Researcher: The target is a metal-binding protein, with this sequence: MNTELKEKLISKAEEMGVVDIVSFTVDQIEFDSRTLLKCMFGCEDWGNGNTCPSRPGSLKPWEYRKIFEEYSWGVIVHTNDKKLSQKISYELEELAFREGCYFAFSLSDCALCSECAGFNDESCRFPKQARPAFHSVGIDVFKTVRKFGLPIETLKKADEEKNWYSAVFVK

The starting nanobody, numbered sequentially along the chain, is: QVQLVESGGGLVQAGGSLRLSCAASGSSVSKYAMGWYRQAPGKQRELVAAIRLSGSINYADSVKGRFTLSRDNAKNTVYLQMNSLKPEDTAVYYCNVLSFGEYWGQGTQVTVSS

The two are predicted to dock like this:
């Protein structure tokens, strides 16, 4: 286990204002291909997002699973702000890359634009920074983060504090 | 380097109580998210209770209302008060530093007889 790299990742996240950060092993990730059904029939943005599984060439959940199972560990990032969640996980991915983990890869709910270019059938404006969400790659984020005692609930009340999660698969 | 030592386990009859302790050295327990996990033979280790950096505490549904996690910063110790114990609570109980995942104690056995 690489304690020095974990300390660097945790320290960087804390500098950026993370609420919580925890380490995971890949076997703790809840892969569930049924997230695709929720995207296809439960999301108003189906067909419109450049990181959405509706995009031509998007991998299927079972194909993503095979790829992510090549990793052994990573970190989960918790914030109360969607943009910050993505910013932190992207910065941690870059840090891991500089430290020799050149396959490091982050997941987040993309918040780089006010409106995704895919809504106008255009290519992504930030193709090197955009990242898919947990549900887009077949991960049940609810079951996953609950394993670490992290808060997540279905949003049924408008005034509840929102929990945003991102992750970095490090090595 | 952080070291964790669990204690307080034992044999108890159903309906009884135990208090587990997790004494830390090498760092302050207030600095990190901490958790209690348990593992029965042949089963995966599962979360029982966690205290986040904010101090907020989350419990597994199976133990809510029966178990209480607390932290004593002066003694650098995290506790798990277990009340109304059931045979299905039988397991080895571990504390963990959730931020790193690699800092585990040796575990303490809890056995609940019917």
């Amino acid at each position: 286990m690489n304690t020095e790299l974990k300390e660097k990742l945790i320290s960087k996240a804390e500098e950026m204002g993370v609420v919580d950060i925890v380490s995971f092993t890949v076997d703790q990730i809840e892969f569930d291909s049924r997230t695709l059904l929720k995207c296809m029939f439960g999301c108003e943005d189906w067909g419109n997002g450049n990181t959405c599984p509706s995009r031509p060439g998007s991998l299927k959940p079972w194909e993503y699973r095979k790829i992510f199972e090549e990793y052994s560990w990573g970190v989960i990032v918790h914030t109360n702000d969607k943009k910050l969640s993505q910013k932190i996980s992207y910065e941690l991915e870059e840090l891991a890359f500089r430290e020799g983990c050149y396959f490091a890869f982050s997941l987040s709910d993309c918040a780089l634009c006010s409106e995704c270019a895919g809504f106008n059938d255009e290519s992504c404006r930030f193709p090197k920074q955009a990242r898919p969400a947990f549900h887009s790659v077949g991960i049940d984020v609810f079951k996953t983060v609950r394993k670490f005692g992290l808060p997540i609930e279905t949003l049924k009340k408008a005034d509840e504090e929102k929990n945003w999660y991102s992750a970095v698969f490090v090595k | 380097q952080v070291q964790l030592v669990e204690s307080g386990g034992g044999l108890v009859q159903a309906g009884g109580s135990l208090r587990l302790s997790c004494a830390a050295s090498g760092s302050s327990v207030s600095k990190y998210a901490m958790g209690w996990y348990r593992q029965a033979p042949g089963k995966q280790r599962e979360l029982v209770a966690a205290i986040r950096l904010s101090g907020s505490i989350n419990y597994a549904d199976s133990v809510k209302g029966r178990f209480t996690l607390s932290r004593d910063n002066a003694k650098n110790t995290v506790y798990l008060q277990m009340n109304s114990l059931k045979p299905e609570d039988t397991a080895v109980y571990y504390c963990n530093v959730l931020s790193f995942g690699e800092y585990w104690g040796q575990g303490t056995q809890v056995t609940v007889s019917s």

Modeller: Every structure and binding effect discussed here is inferred by computation, not observed.

Researcher: The first mutant is p.Leu98Gly, in the binder's CDR3. Leu98 rests against the target's Val22 and shares a backbone hydrogen bond with its Ser23. What happens?

Modeller: It is predicted to bind far more weakly, and no reliable bound structure emerges. Glycine removes the hydrophobic side chain and frees the backbone, which probably unsettles the pairing with the target's strand.

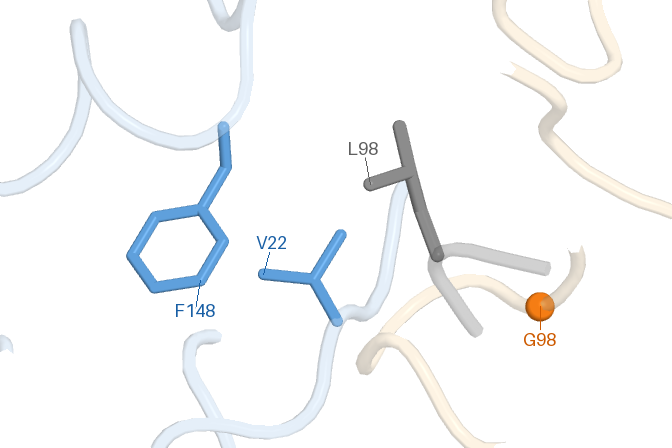
p.Leu98Gly laid onto the earlier pose near target Val22 and Phe148, with the old side chain gray, the new orange and the target blue. These views use one predicted model apiece and draw its polar contacts as dashes; some don't hold up in repeat predictions, and the text doesn't count them.

Researcher: What about p.Arg52Tyr in CDR2? The arginine forms a salt bridge with target Asp20 and touches Pro151.

Modeller: Predicted binding is about the same, so Arg52 stays. The tyrosine lies against target Asp20, Gly149 and Leu150 and hydrogen-bonds to the backbone of Phe148 and Gly149. The binder's Ser54 also gains hydrogen bonds to Asp20, and its Gly101 gains one to Ser23. Together these may offset the lost salt bridge.

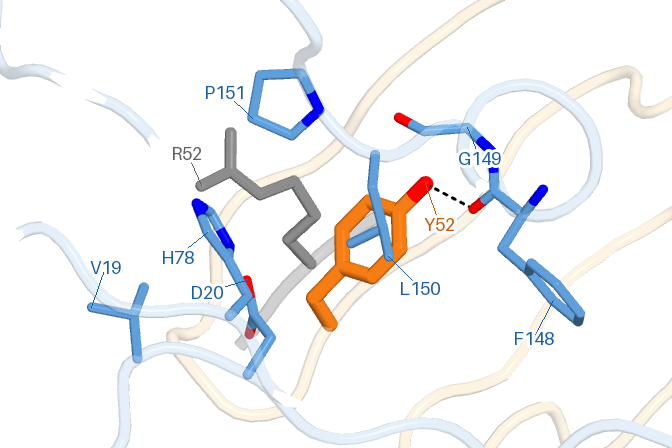
p.Arg52Tyr with target Asp20 and the stretch from Phe148 to Pro151.

Researcher: Next is p.Glu102His in CDR3. Glu102 contacts Met1 and Thr3 at the target's N-terminus, with a hydrogen bond to Thr3.

Modeller: That is expected to hurt badly, and the binder's placement becomes uncertain. Histidine drops the negative charge and has a different reach, so it may be a poor substitute for a carboxylate at the start of the target's helix.

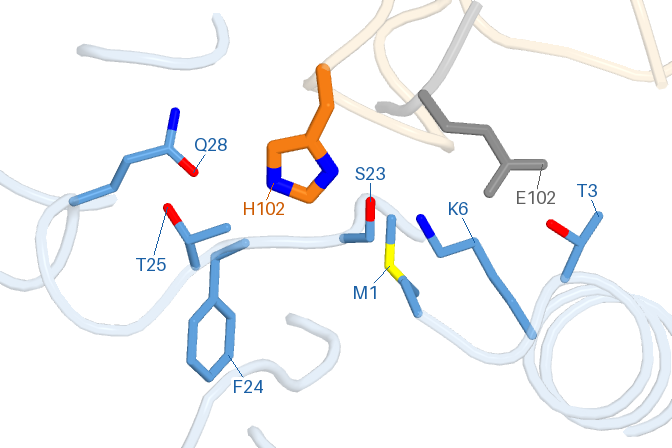
p.Glu102His with target Met1, Thr3, Lys6 and Ser23.

Researcher: And p.Ser99Asp, also in CDR3? Ser99 hydrogen-bonds through its backbone to target Ser23.

Modeller: This mutant is a much poorer predicted binder, with no dependable pose. The position lies near the target's Ile10, Ile21 and Val22, and burying a charge among hydrophobic residues is likely to be costly.

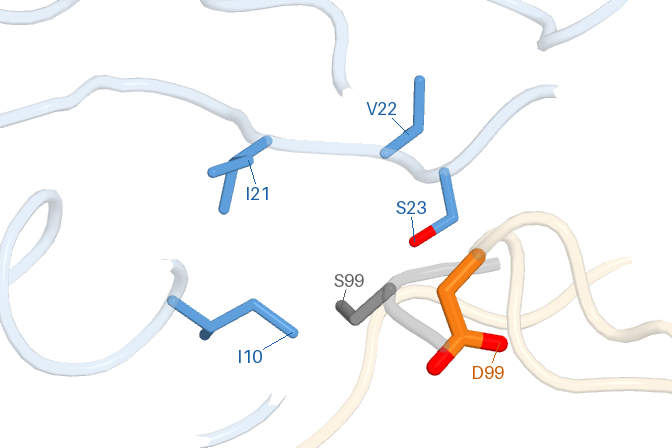
p.Ser99Asp laid onto the earlier pose beside target Ile10, Ile21, Val22 and Ser23.

Researcher: Its neighbour Phe100 lies along target Lys6, Glu7 and Ile10, with a backbone hydrogen bond to Lys6. How does p.Phe100Glu fare?

Modeller: It is predicted to impair binding severely, and the complex cannot be modelled with confidence. Glutamate might seem a partner for Lys6, but it also brings negative charge near Glu7 and removes the ring covering Ile10. That helix face probably needs nonpolar bulk.

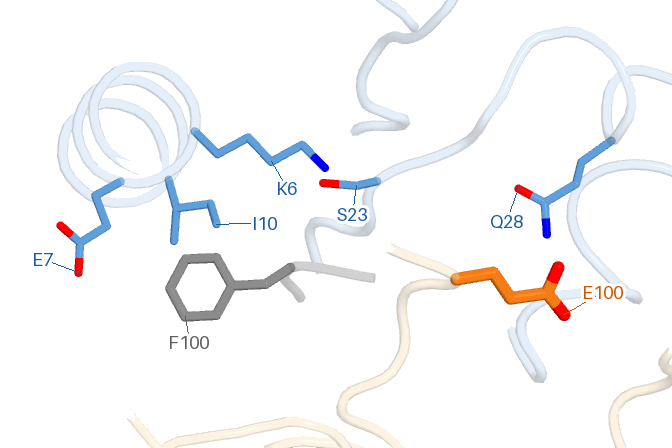
p.Phe100Glu laid onto the earlier pose against target Lys6, Glu7 and Ile10.

Researcher: Take p.Leu98Thr, replacing the leucine that meets target Val22 and Ser23.

Modeller: Predicted binding is far weaker, with no trustworthy arrangement of the chains. Threonine is shorter, more polar and branched next to the backbone, so it presumably cannot reproduce leucine's fit.

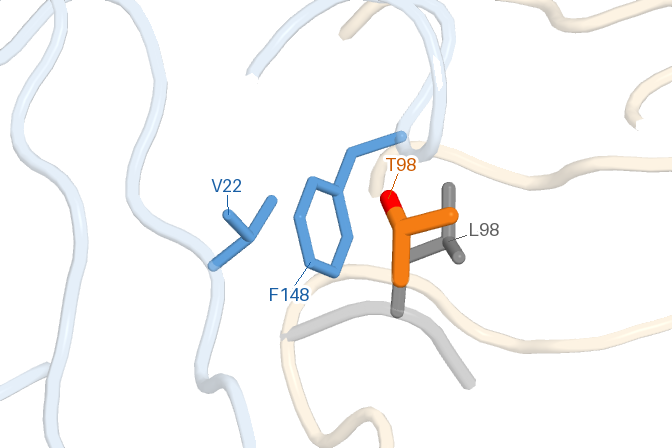
p.Leu98Thr near target Val22 and Phe148.

Researcher: In CDR2, Asn58 sits against target Gly149. What does p.Asn58Arg do?

Modeller: It is predicted to bind much more weakly, and the docking is left unresolved. Arginine may be too long for a spot so close to the target's backbone, and nearby target Arg146 and Lys147 could repel it.

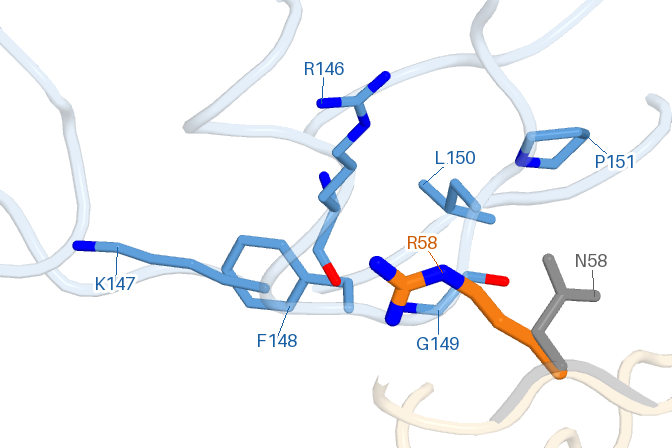
p.Asn58Arg laid onto the earlier pose by the target stretch from Arg146 to Pro151.

Researcher: How about p.Leu98Ala, again at the contact with target Val22 and Ser23?

Modeller: The change is expected to hurt greatly, and it yields no convincing complex. Alanine is nonpolar and can make the same backbone bond, which suggests that leucine's larger side chain matters in itself.

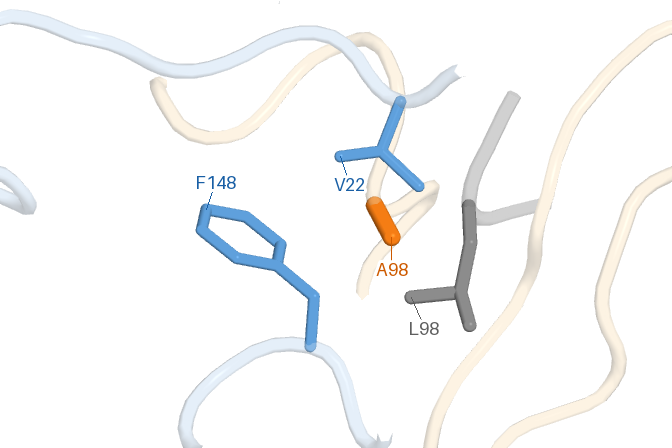
p.Leu98Ala beside target Val22 and Phe148.

Researcher: Leu53 in CDR2 only grazes target Val19 and Asp20. What comes of p.Leu53Asp?

Modeller: A far poorer predicted binder, whose position on the target is unclear. Losing such light contacts hardly explains that. More likely, the new carboxylate is repelled by the target's Asp20.

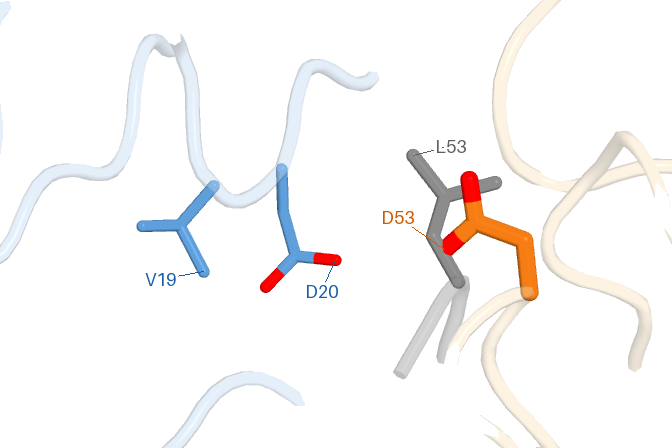
p.Leu53Asp laid onto the earlier pose near target Val19 and Asp20.

Researcher: And p.Leu53Met, at that same light contact with Val19 and Asp20?

Modeller: It is predicted to bind more tightly and becomes the working design. Met53 reaches target Glu14, Asp20 and Ile21, and its backbone hydrogen-bonds to Asp20. The binder's Lys31 also gains a salt bridge with Glu14. A flexible, uncharged, unbranched chain seems able to settle where leucine cannot.

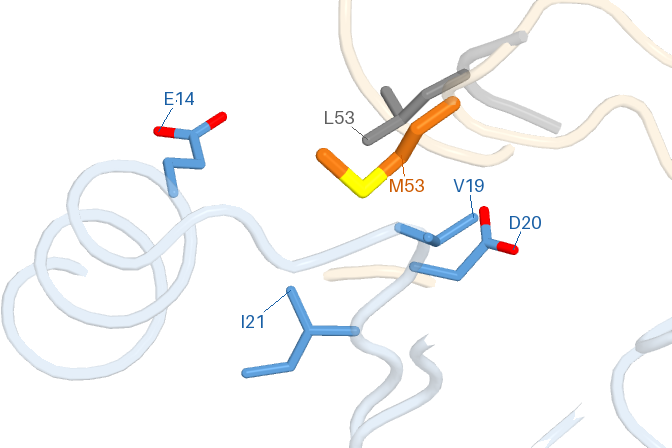
p.Leu53Met with target Glu14, Val19, Asp20 and Ile21.

Researcher: From there, p.Met53Tyr replaces the methionine touching target Glu14, Asp20 and Ile21.

Modeller: Predicted binding is much weaker than for the working design, and no credible pose is found. A broad, rigid ring probably cannot follow methionine's path, so extra size alone does not seem to be what this site rewards.

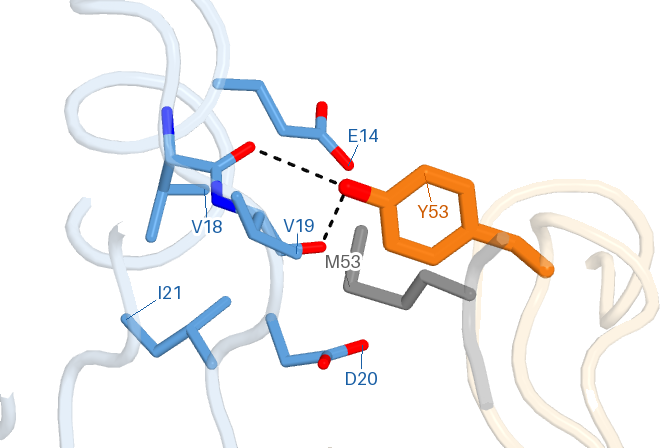
p.Met53Tyr with target Glu14, Asp20 and Ile21.

Researcher: In the working design, Leu98 keeps its backbone bond with target Ser23 and leans on Phe148. What about p.Leu98Pro?

Modeller: That is predicted to impair binding sharply, leaving the bound structure in doubt. Proline has no amide hydrogen and restricts the backbone, which could disrupt the strand pairing. It also lacks leucine's reach.

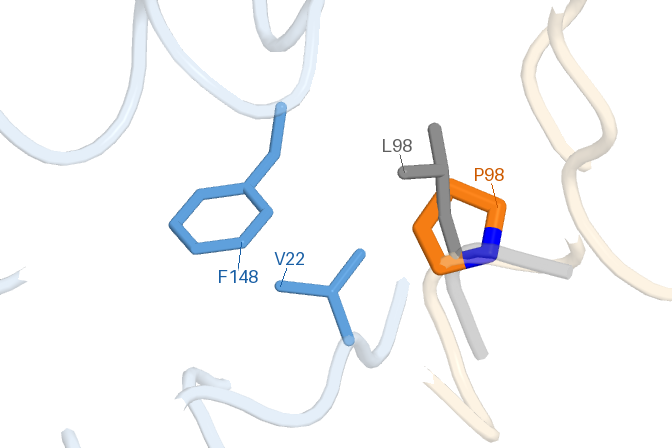
p.Leu98Pro near target Val22 and Phe148.

Researcher: And p.Leu98Tyr, at the same contacts with Ser23 and Phe148?

Modeller: It too is a much poorer predicted binder, without a settled pose. Tyrosine may crowd the space by target Val22 and Phe148. With smaller and larger replacements both faring badly, the site appears closely matched to leucine.

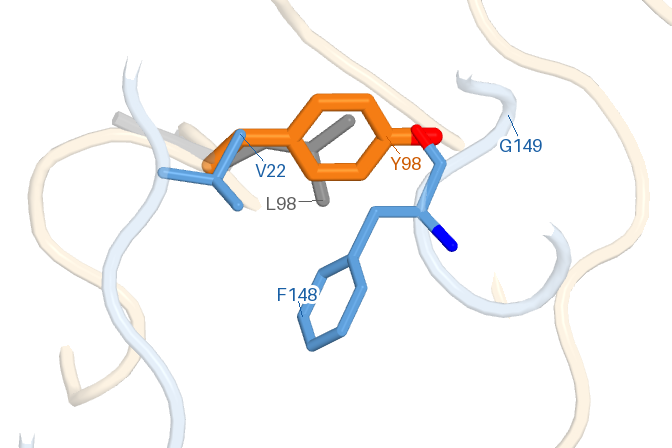
p.Leu98Tyr with target Val22, Phe148 and Gly149.

Researcher: Now p.Phe100His. The phenylalanine covers target Lys6, Glu7 and Ile10, and its backbone bonds to Lys6 and Ser23.

Modeller: It is predicted to bind far more weakly. His100 still touches Lys6 and Ile10 and hydrogen-bonds to Glu7, while the binder's Leu98 gains contact with Val22 and its Gly101 bonds to Ser23. But position 100 loses its backbone bonds, the binder's Arg52 loses its salt bridge with Asp20, and its Ser99 loses backbone pairing with Ser23. A smaller, polar ring apparently anchors the loop less well.

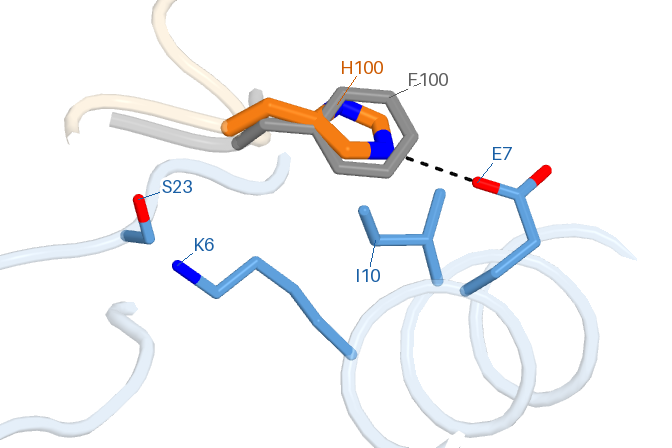
p.Phe100His with target Lys6, Glu7, Ile10 and Ser23.

Researcher: Ala33 in CDR1 makes no consistent contact with the target. What does p.Ala33Met do?

Modeller: This change is expected to help, and it joins Met53 in the working design. Met33 extends to target Asp20, Val22 and Leu150, probably filling a largely hydrophobic gap that alanine is too short to occupy.

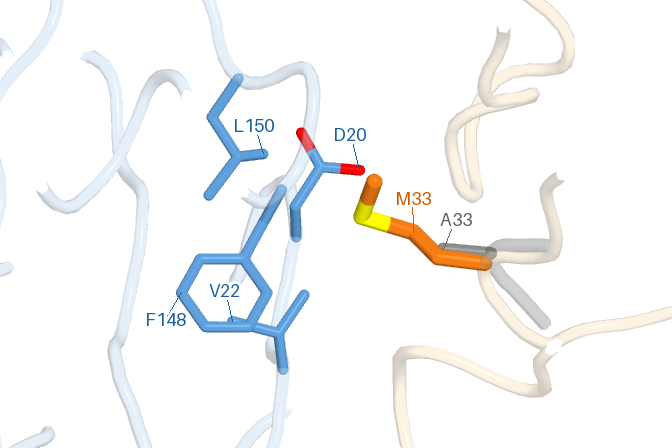
p.Ala33Met with target Asp20, Val22, Phe148 and Leu150.

Researcher: Then p.Ser99Thr. Here Ser99 hydrogen-bonds to the backbone of target Ile21, and its own backbone bonds with Ser23.

Modeller: Predicted binding is stronger, so this change is kept too. Thr99 retains those hydrogen bonds and adds contact with target Ile10 and Ile21. Its extra methyl group likely suits the hydrophobic surroundings, while the uncharged hydroxyl still does serine's job.

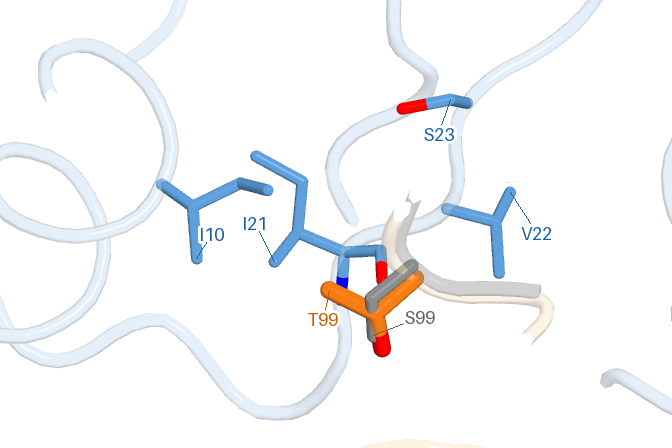
p.Ser99Thr with target Ile10, Ile21, Val22 and Ser23.

Researcher: Which design is best overall?

Modeller: The one combining p.Ala33Met, p.Leu53Met and p.Ser99Thr. It is a far better predicted binder than the starting nanobody, and its interface is modelled with confidence. Its sequence is: QVQLVESGGGLVQAGGSLRLSCAASGSSVSKYMMGWYRQAPGKQRELVAAIRMSGSINYADSVKGRFTLSRDNAKNTVYLQMNSLKPEDTAVYYCNVLTFGEYWGQGTQVTVSS

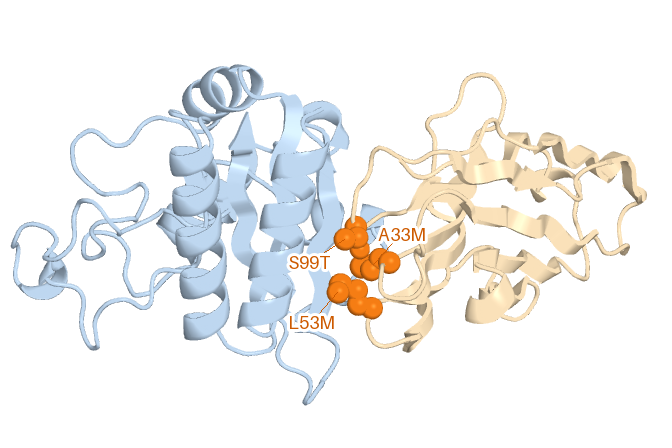
The final complex, with the target pale blue, the binder pale orange and the side chains that differ from the start as orange spheres.

Researcher: What does this target want from a binder?

Modeller: The predictions favor a CDR3 that pairs its backbone with the target's strand at Ser23. On the binder, that goes with leucine at 98 against target Phe148, threonine at 99 against Ile10 and Ile21, phenylalanine at 100 on the N-terminal helix, and glutamate at 102, which ends up in a salt bridge with Lys6.

Around target Asp20, they favor flexible methionines at binder positions 33 and 53. Arg52 supplies a salt bridge, though tyrosine does about as well in the starting design. Compact Asn58 suits the approach to target Gly149. The binder's Lys31 pairs with Glu14 and its framework Tyr37 bonds to the backbone of Lys147, but neither is tested by a change.

They disfavor negative charge at binder positions 53, 99 and 100, tyrosine at 53, arginine at 58, histidine at 100 or 102, and every replacement tried for Leu98. The predicted gains come from adding well-fitting nonpolar contact where the binder falls short of the target, while preserving the backbone hydrogen bonds.